The target was a lipocalin-like domain-containing protein from a Saprospirales bacterium, and the sequence used may represent one domain of it.

Target sequence: MFASCGDDTEDCSAGLYGDDCENRLQDLYIGTWSGDDCDGDPYSIVISGGDTAEDIVILNGGLEIQGKATSQTMFDIPTQTLTEPVFQLEVTIVGDGTLLEDGTISFTATVTSAFGGGTCTNIMTKQ

The binder was a 113-residue nanobody, numbered here sequentially along the chain rather than by an antibody scheme.

Starting sequence: EVQLVESGGGVVQPGGSLRLSCVASRINFRILTVAWYRQTPGNQRDWLATIDSVDSTIYADSVKGRFTVSRDNAKNTVYLQMNSLRPEDTALYYCRDKFLGYWGQGTLVTVSS

Structure prediction before any mutation:
Amino acid sequence: MFASCGDDTEDCSAGLYGDDCENRLQDLYIGTWSGDDCDGDPYSIVISGGDTAEDIVILNGGLEIQGKATSQTMFDIPTQTLTEPVFQLEVTIVGDGTLLEDGTISFTATVTSAFGGGTCTNIMTKQ
Amino acid sequence: EVQLVESGGGVVQPGGSLRLSCVASRINFRILTVAWYRQTPGNQRDWLATIDSVDSTIYADSVKGRFTVSRDNAKNTVYLQMNSLRPEDTALYYCRDKFLGYWGQGTLVTVSS
């Protein structure tokens, strides 16, 4: 059961886009991103591809944060509880990102743990 | 509440060395990503270096080559090794947990002849 070639309907499988459904949403976000954190200090993350065309993995320190590219301009970080692998510290993370027209990402995350938490938005440039 | 505690500050002659330590006040709190700063009176706090839980490090240009940040996970301690100290390095030195935002109260380093 296949969509016809030349159909006006955008009937791409999850995480694919473009006229031929050959472009992966994750590829828009994969890379090394740098900017300043909420304190104004240098900050960098690496986004890699996950298992599917919409999945991304955000590497931030010792954490591997699972994300989902939801459109050509947005990804989500669904609420998740992670265990930091070196110290076994449990944290809960939720957030999202927006790919802006100038090629930067506005990345917002809320982190909570037994010791506190906060919300931060970072503007990041692909390196 | 968690506090970070710096130690190891003191008076040293130019060209000397000091090692600062940063620990959490709560033994069960694990320090993940730590940054070091310094501050002189009347100035903004300057970022110096950051180390994450997997030993990835970055440094401000002003201290690169002279300062080294490191960690000992068994002791839950982050260090700032300061070499070739100059009078301009005289400041109150702070560590901060960058993951949850906790600060220390600072340790004073004085470099004078």

The site on the target included an acidic patch (D37, D39 and D41, beside P42), a glycine pair (G61 and G62), a mostly nonpolar stretch from E84 to L89, and a segment from V111 to G117 bearing F115. In the starting design, binder residues R96, K98 and Y37 met the acidic patch, CDR1 lay against target F87 and F115, and CDR2 reached target G61 and E84. All structures and binding outcomes were computational predictions, and none was measured. Each trial was compared with the baseline, the best design up to that point.

Trial 1 introduced R30P/V54I, and by the model the nanobody became far more likely to bind. In CDR1, R30 had rested on target F87, whereas proline touched both F87 and F115. In CDR2, V54 had only grazed the target, while the longer isoleucine settled against G61 and G62. Binder F99 also traded target L63 and V91 for S113. Closer nonpolar fit and a stiffer CDR1 could each have helped, but their shares were not separated. Both substitutions were carried forward.

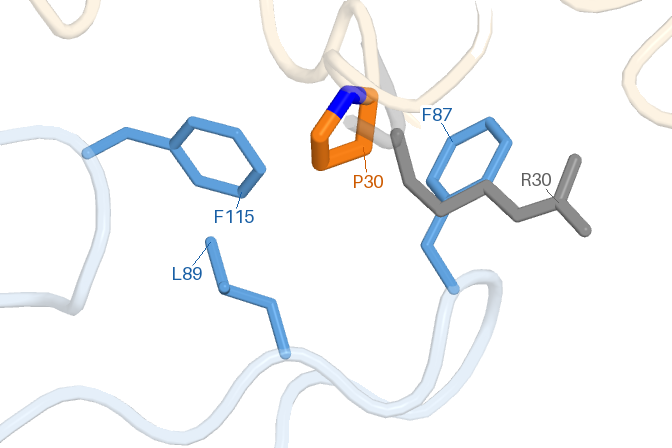
R30P beside target F87, L89 and F115, with the old side chain in gray, the new one in orange and target residues in blue. The close-ups each come from a single predicted structure, whose polar contacts are dashed; only those that persist from model to model count as bonds in the text.

In trial 2, F29Y/S53D/I58V made binding more likely in the model. Y29 kept the phenylalanine's contact with target F115, and V58 gave up a marginal one with P42. S53 had hydrogen-bonded to target E84; aspartate instead bonded to the G62 backbone and lay against G61 and E84. The new bond may have outweighed the close approach of like charges, although no substitution could be credited individually. All three entered the baseline.

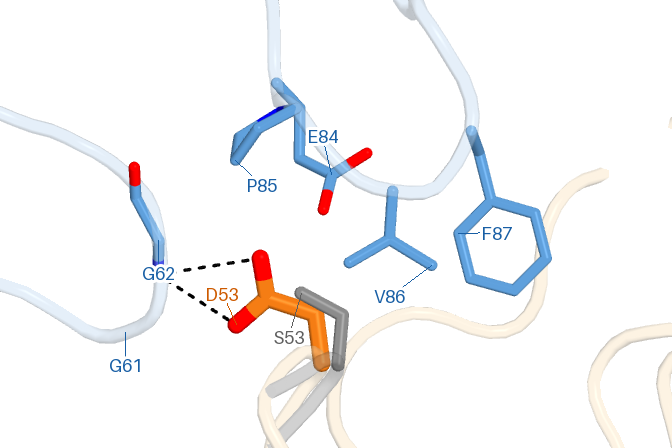
S53D with target G61, G62 and E84 to F87.

The Y29P/I54V/K98R variant of trial 3 was predicted to be far less likely to bind. It could not be placed reliably on the target, so its contacts were unknown. The substitutions removed the ring next to target F115, shortened the side chain over G61 and G62, and replaced the lysine that formed salt bridges with D37, D39 and D41. Arginine preserved the charge but not the shape, and any of these changes might have been responsible.

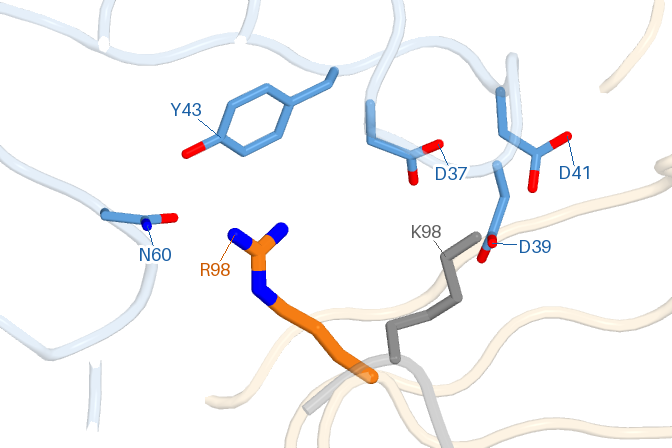
K98R near target D37, D39 and D41, with the variant superimposed on the earlier design's pose.

Trial 4 tested Y29V/L32S in CDR1, and the modelled likelihood of binding fell sharply. V29 still reached target F115, while S32 kept leucine's contact with F87 but not with E84. Binder I54 also lost target G62. Both replacements were smaller, and serine was polar, so thinner nonpolar coverage of the target rings was a plausible cause.

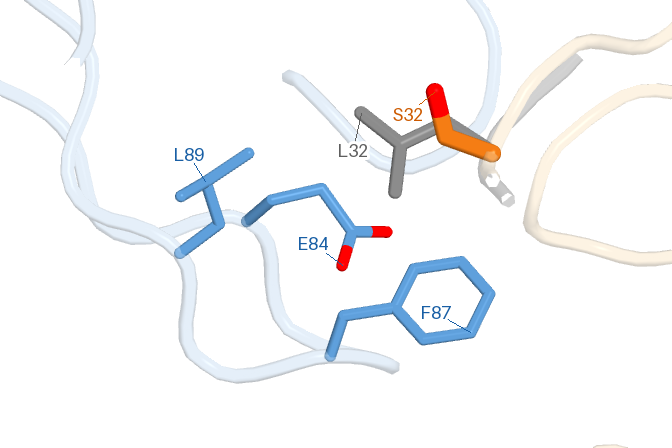
L32S with target E84, F87 and L89.

Trial 5, V58I, left the design about as likely to bind, by the model. Restoring the original isoleucine brought this CDR2 position back against target P42, which valine did not consistently reach. That contact apparently contributed little, and V58 was retained.

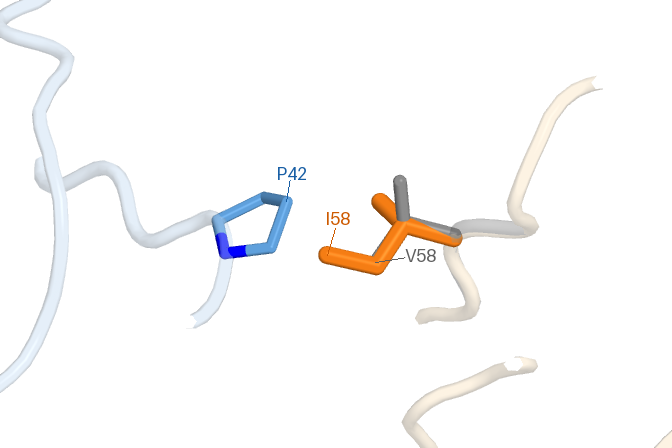
V58I next to target P42.

With Y29I/L32Y/D52G in trial 6, the model judged binding far less likely. The nanobody adopted a different pose. Position 29 moved from target F115 to P85 and V86, and position 32 left E84 and F87 for G61, G62, P85 and V86. G52 lost the aspartate's faint contact with G61. The bulk added at 32 may have disfavored the earlier arrangement, but the other substitutions could also have done so.

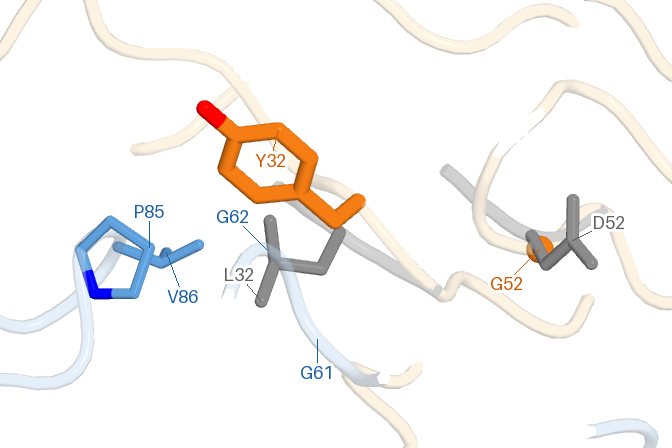
L32Y and D52G with target G61, G62, P85 and V86, with the old binder superimposed on the new pose.

In trial 7, P30L alone yielded a design predicted to be far less likely to bind. Leucine touched target F87 and F115, just as proline had, while neighboring L32 shifted from E84 to L89 and binder F99 lost L89. Since the partners of position 30 were unchanged, proline's value probably lay in its compact shape or its restraint of the CDR1 backbone.

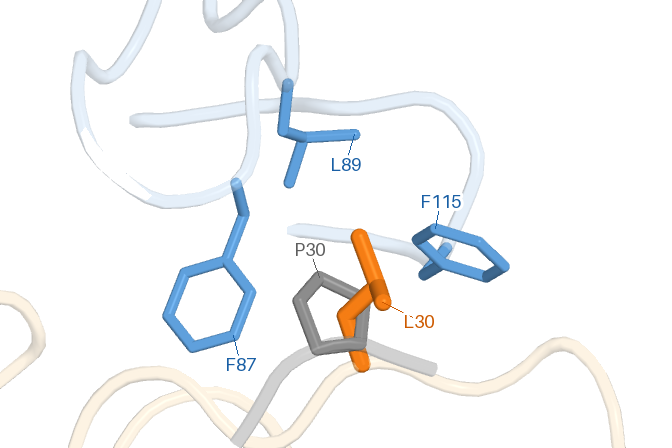
P30L with target F87, L89 and F115.

F99Y, in trial 8, made no appreciable difference to the predicted likelihood of binding. This CDR3 phenylalanine had contacted target L89, V111 and S113. Tyrosine lost L89 but formed hydrogen bonds with S113 and with the backbone of S113 and G116. The new bonds may only have offset the lost nonpolar contact and the cost of taking a hydroxyl out of water. F99 stayed in the baseline.

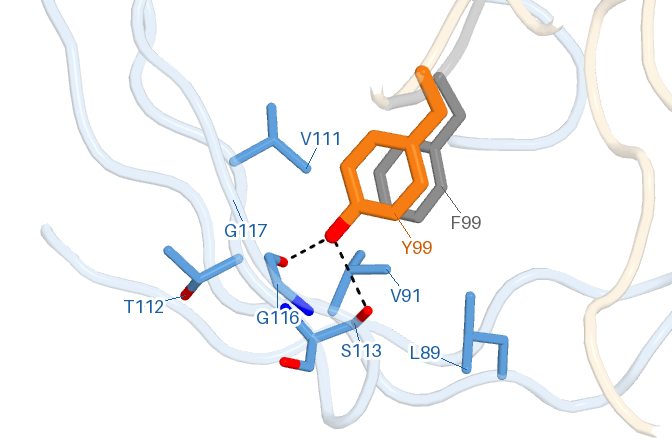
F99Y with target L89, V111, S113 and G116.

Trial 9 combined N28Y/L100Y, giving a variant less likely to bind, by the model. Position 28 in CDR1 only brushed target F115 with either residue. In CDR3, L100 had lain along F115, G116 and G117; tyrosine gave up G117 and hydrogen-bonded to S113, while binder F99 lost L89 and S113. The larger ring may have displaced its neighbor, although an effect of N28Y was not excluded.

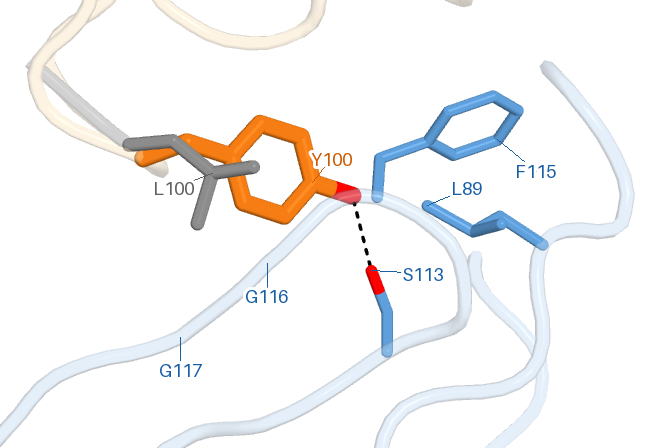
L100Y with target L89, S113 and F115 to G117.

For Y29S/D52N/R96L in trial 10, binding was computed to be much less likely, and no dependable pose emerged. In the baseline, Y29 covered target F115, D52 lightly touched G61, and R96 in CDR3 formed a salt bridge with D39. Leucine could not replace that charge pairing, nor serine the aromatic surface. Either loss was a reasonable explanation, and neither was isolated.

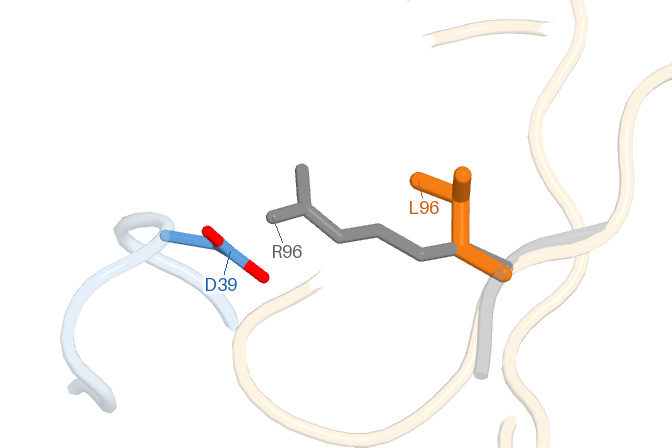
R96L near target D39, with the variant superimposed on the earlier design's pose.

Trial 11 made the single substitution L32I, after which modelled binding was about as likely as before. Isoleucine kept leucine's contact with target F87 and exchanged E84 for L89. A nonpolar side chain of the same size therefore seemed acceptable despite its different branching. Leucine was kept.

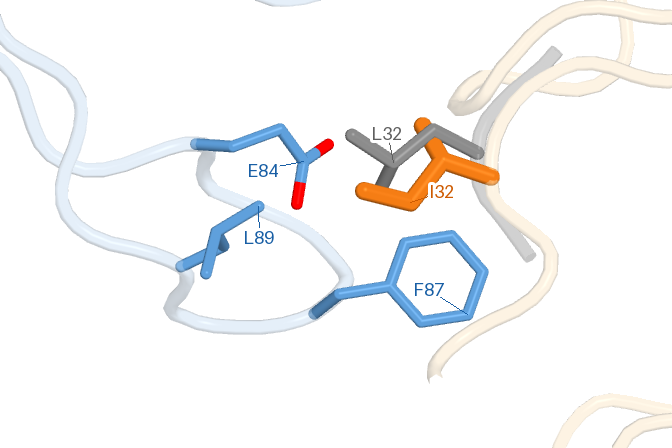
L32I with target E84, F87 and L89.

In trial 12, the model rated R26T/L32Y/Y102M far less likely to bind. R26 in CDR1 had leaned on target F115 and Y102 in CDR3 had skimmed it, but neither replacement held a contact. Y32 retained target E84 and lost F87, and binder L100 lost G117. The variant thus withdrew contacts from both target phenylalanines, which may account for the size of the decline.

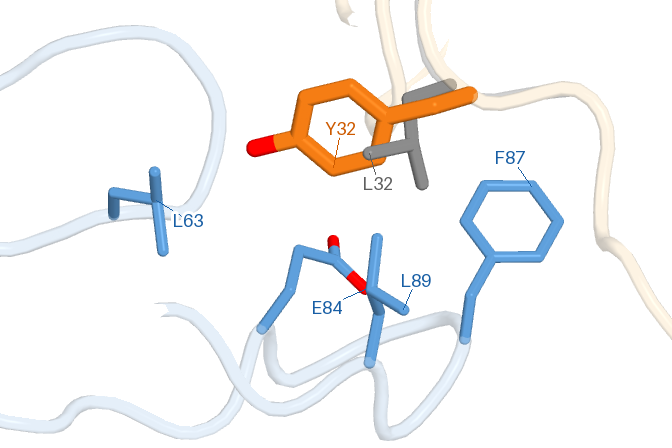
L32Y with target L63, E84, F87 and L89.

Trial 13, L32M/I54M/F99A, lowered the predicted likelihood of binding. The methionines preserved the earlier contacts, with target E84 and F87 at position 32 and with G61 and G62 at position 54, and M32 added L89. Alanine at 99 lost the ring's contacts with L89, V111 and S113. This was the most evident deficit, though the flexible methionines may have carried a cost of their own.

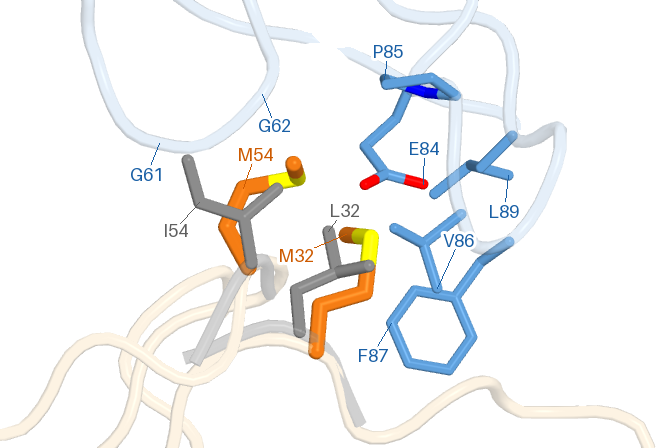
L32M and I54M with target G61, G62, E84, F87 and L89.

The I54E/F99L/L100F design of trial 14 was far less likely to bind, by the model, and its placement on the target was uncertain. Glutamate put a second negative charge beside binder D53, where isoleucine had covered target G61 and G62. The CDR3 substitutions swapped the ring that met L89, V111 and S113 with the leucine that followed F115 to G117. Charge repulsion or a poor fit was possible, but neither could be confirmed.

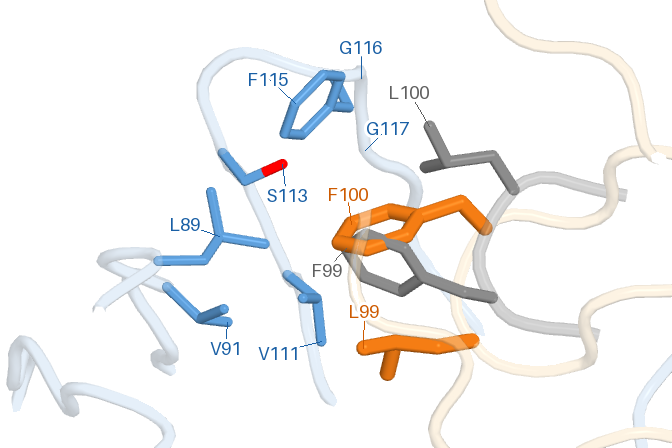
F99L and L100F with target L89, V111, S113 and F115 to G117.

Trial 15 applied R26K/I54F/F99A, and binding became much less likely in the prediction. K26 did not maintain arginine's contact with target F115, and A99 again fell short of the target. F54 kept G61 and G62 and extended to P85 and V86. Whatever that wider reach contributed, the variant did not recover from its other changes.

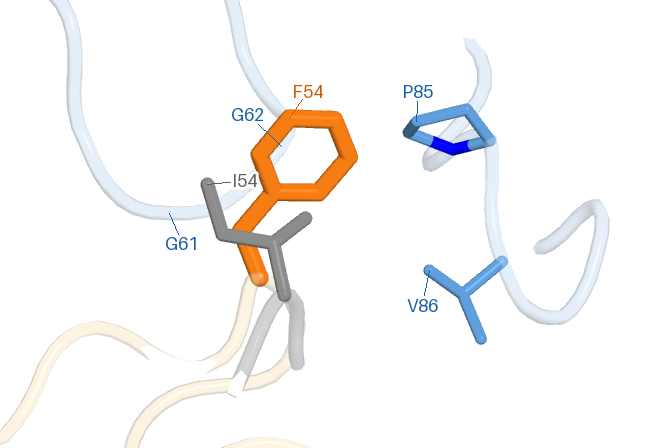
I54F with target G61, G62, P85 and V86.

In trial 16, K98H by itself left the nanobody far less likely to bind, according to the model. No trustworthy pose was obtained. Lysine had formed salt bridges with target D37, D39 and D41, whereas histidine is shorter and mostly uncharged at neutral pH. The result suggested that a lysine's charge and reach into this patch anchored the complex.

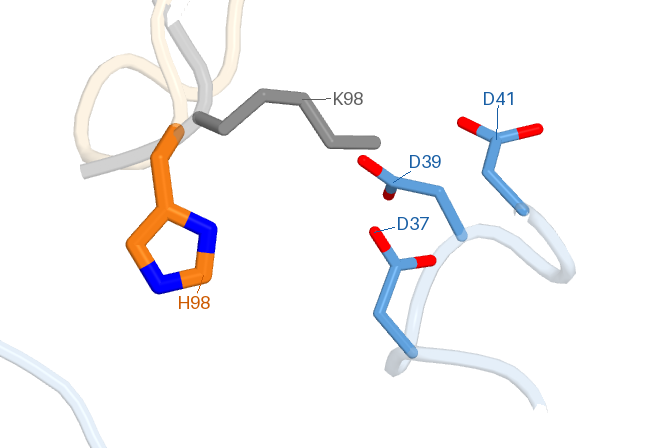
K98H near target D37, D39 and D41, with the variant superimposed on the earlier design's pose.

Trial 17 introduced I31M in CDR1, which the model found more likely to bind. Both isoleucine and methionine made only glancing contact with target F87. Elsewhere, framework residue N73 lost target V86 and F87, and binder F99 lost V111. The contacts did not explain the gain, which may have come indirectly from the loop's conformation. M31 joined the baseline.

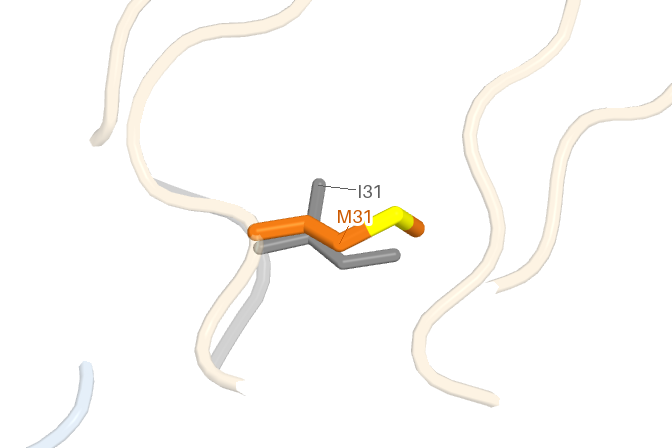
I31M, with no target residue close enough to be drawn.

L32Y/D53G, in trial 18, was less likely to bind by the model than this updated baseline. Y32 kept target E84 and F87, spread to P85 and V86, and hydrogen-bonded to the G61 backbone. G53 removed the like charge near E84, but also the bond to the G62 backbone, and binder P30 and F99 both lost target L89. The broader footprint at 32 may have come at the expense of the surrounding fit.

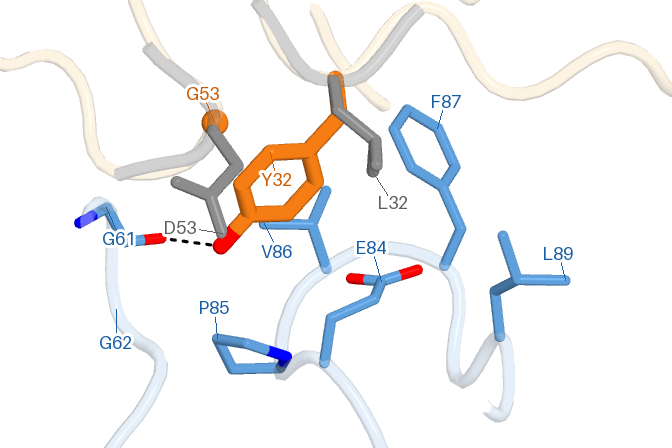
L32Y and D53G with target G61, G62, E84 to F87 and L89.

Trial 19 tested L32Y alone, and binding was again predicted to be less likely. Tyrosine kept target E84 but turned from F87 toward L63, and binder I54 lost G62. Tyrosine was thus unfavorable even with D53 present. Its differing contacts across the trials suggested that it was too large to sit as leucine did.

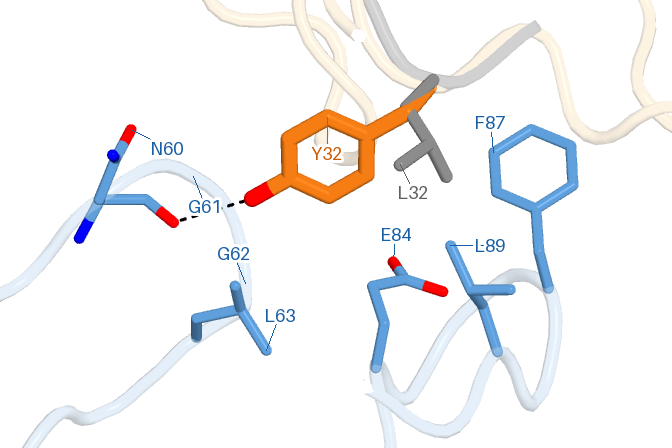
L32Y with target G62, L63, E84 and F87.

The best design was that of trial 17, carrying F29Y/R30P/I31M/S53D/V54I/I58V. By the model it was far more likely to bind than the starting nanobody, and its interface was predicted with confidence.

Final sequence: EVQLVESGGGVVQPGGSLRLSCVASRINYPMLTVAWYRQTPGNQRDWLATIDDIDSTVYADSVKGRFTVSRDNAKNTVYLQMNSLRPEDTALYYCRDKFLGYWGQGTLVTVSS

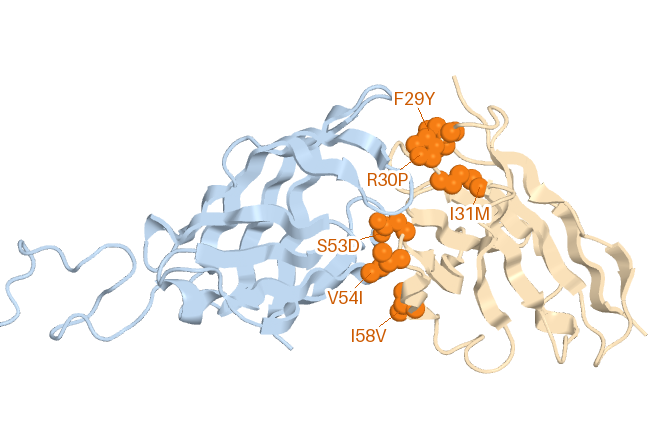
The final complex, with the target in pale blue, the binder in pale orange and the side chains that differ from the start as orange spheres.

Overall, the predictions favored positive charge at the target's acidic patch and closely fitted nonpolar side chains around its phenylalanines. Binder K98, facing D37, D39 and D41, was the clearest charged requirement. R96 paired with D39, and framework residues Y37 and W47, which were never varied, supported the contact at D41 and P42. Against target F87, L89 and F115, the model preferred proline at 30 and leucine or isoleucine at 32, with methionine at 31 helping for reasons that remained unclear. Phenylalanine or tyrosine served at 99, and position 58 accepted valine or isoleucine.

The predictions also supported an aromatic residue at 29 against target F115, D53 and I54 at the glycine pair, and L100 along F115 to G117, although these were tested only in combination. The substitutions to avoid on direct evidence were K98H, P30L and L32Y, and every variant that removed the ring at 29 or 99 or the charge at 96 also fared worse. Extra hydrogen bonds or a wider footprint did not in themselves make binding more likely in the model.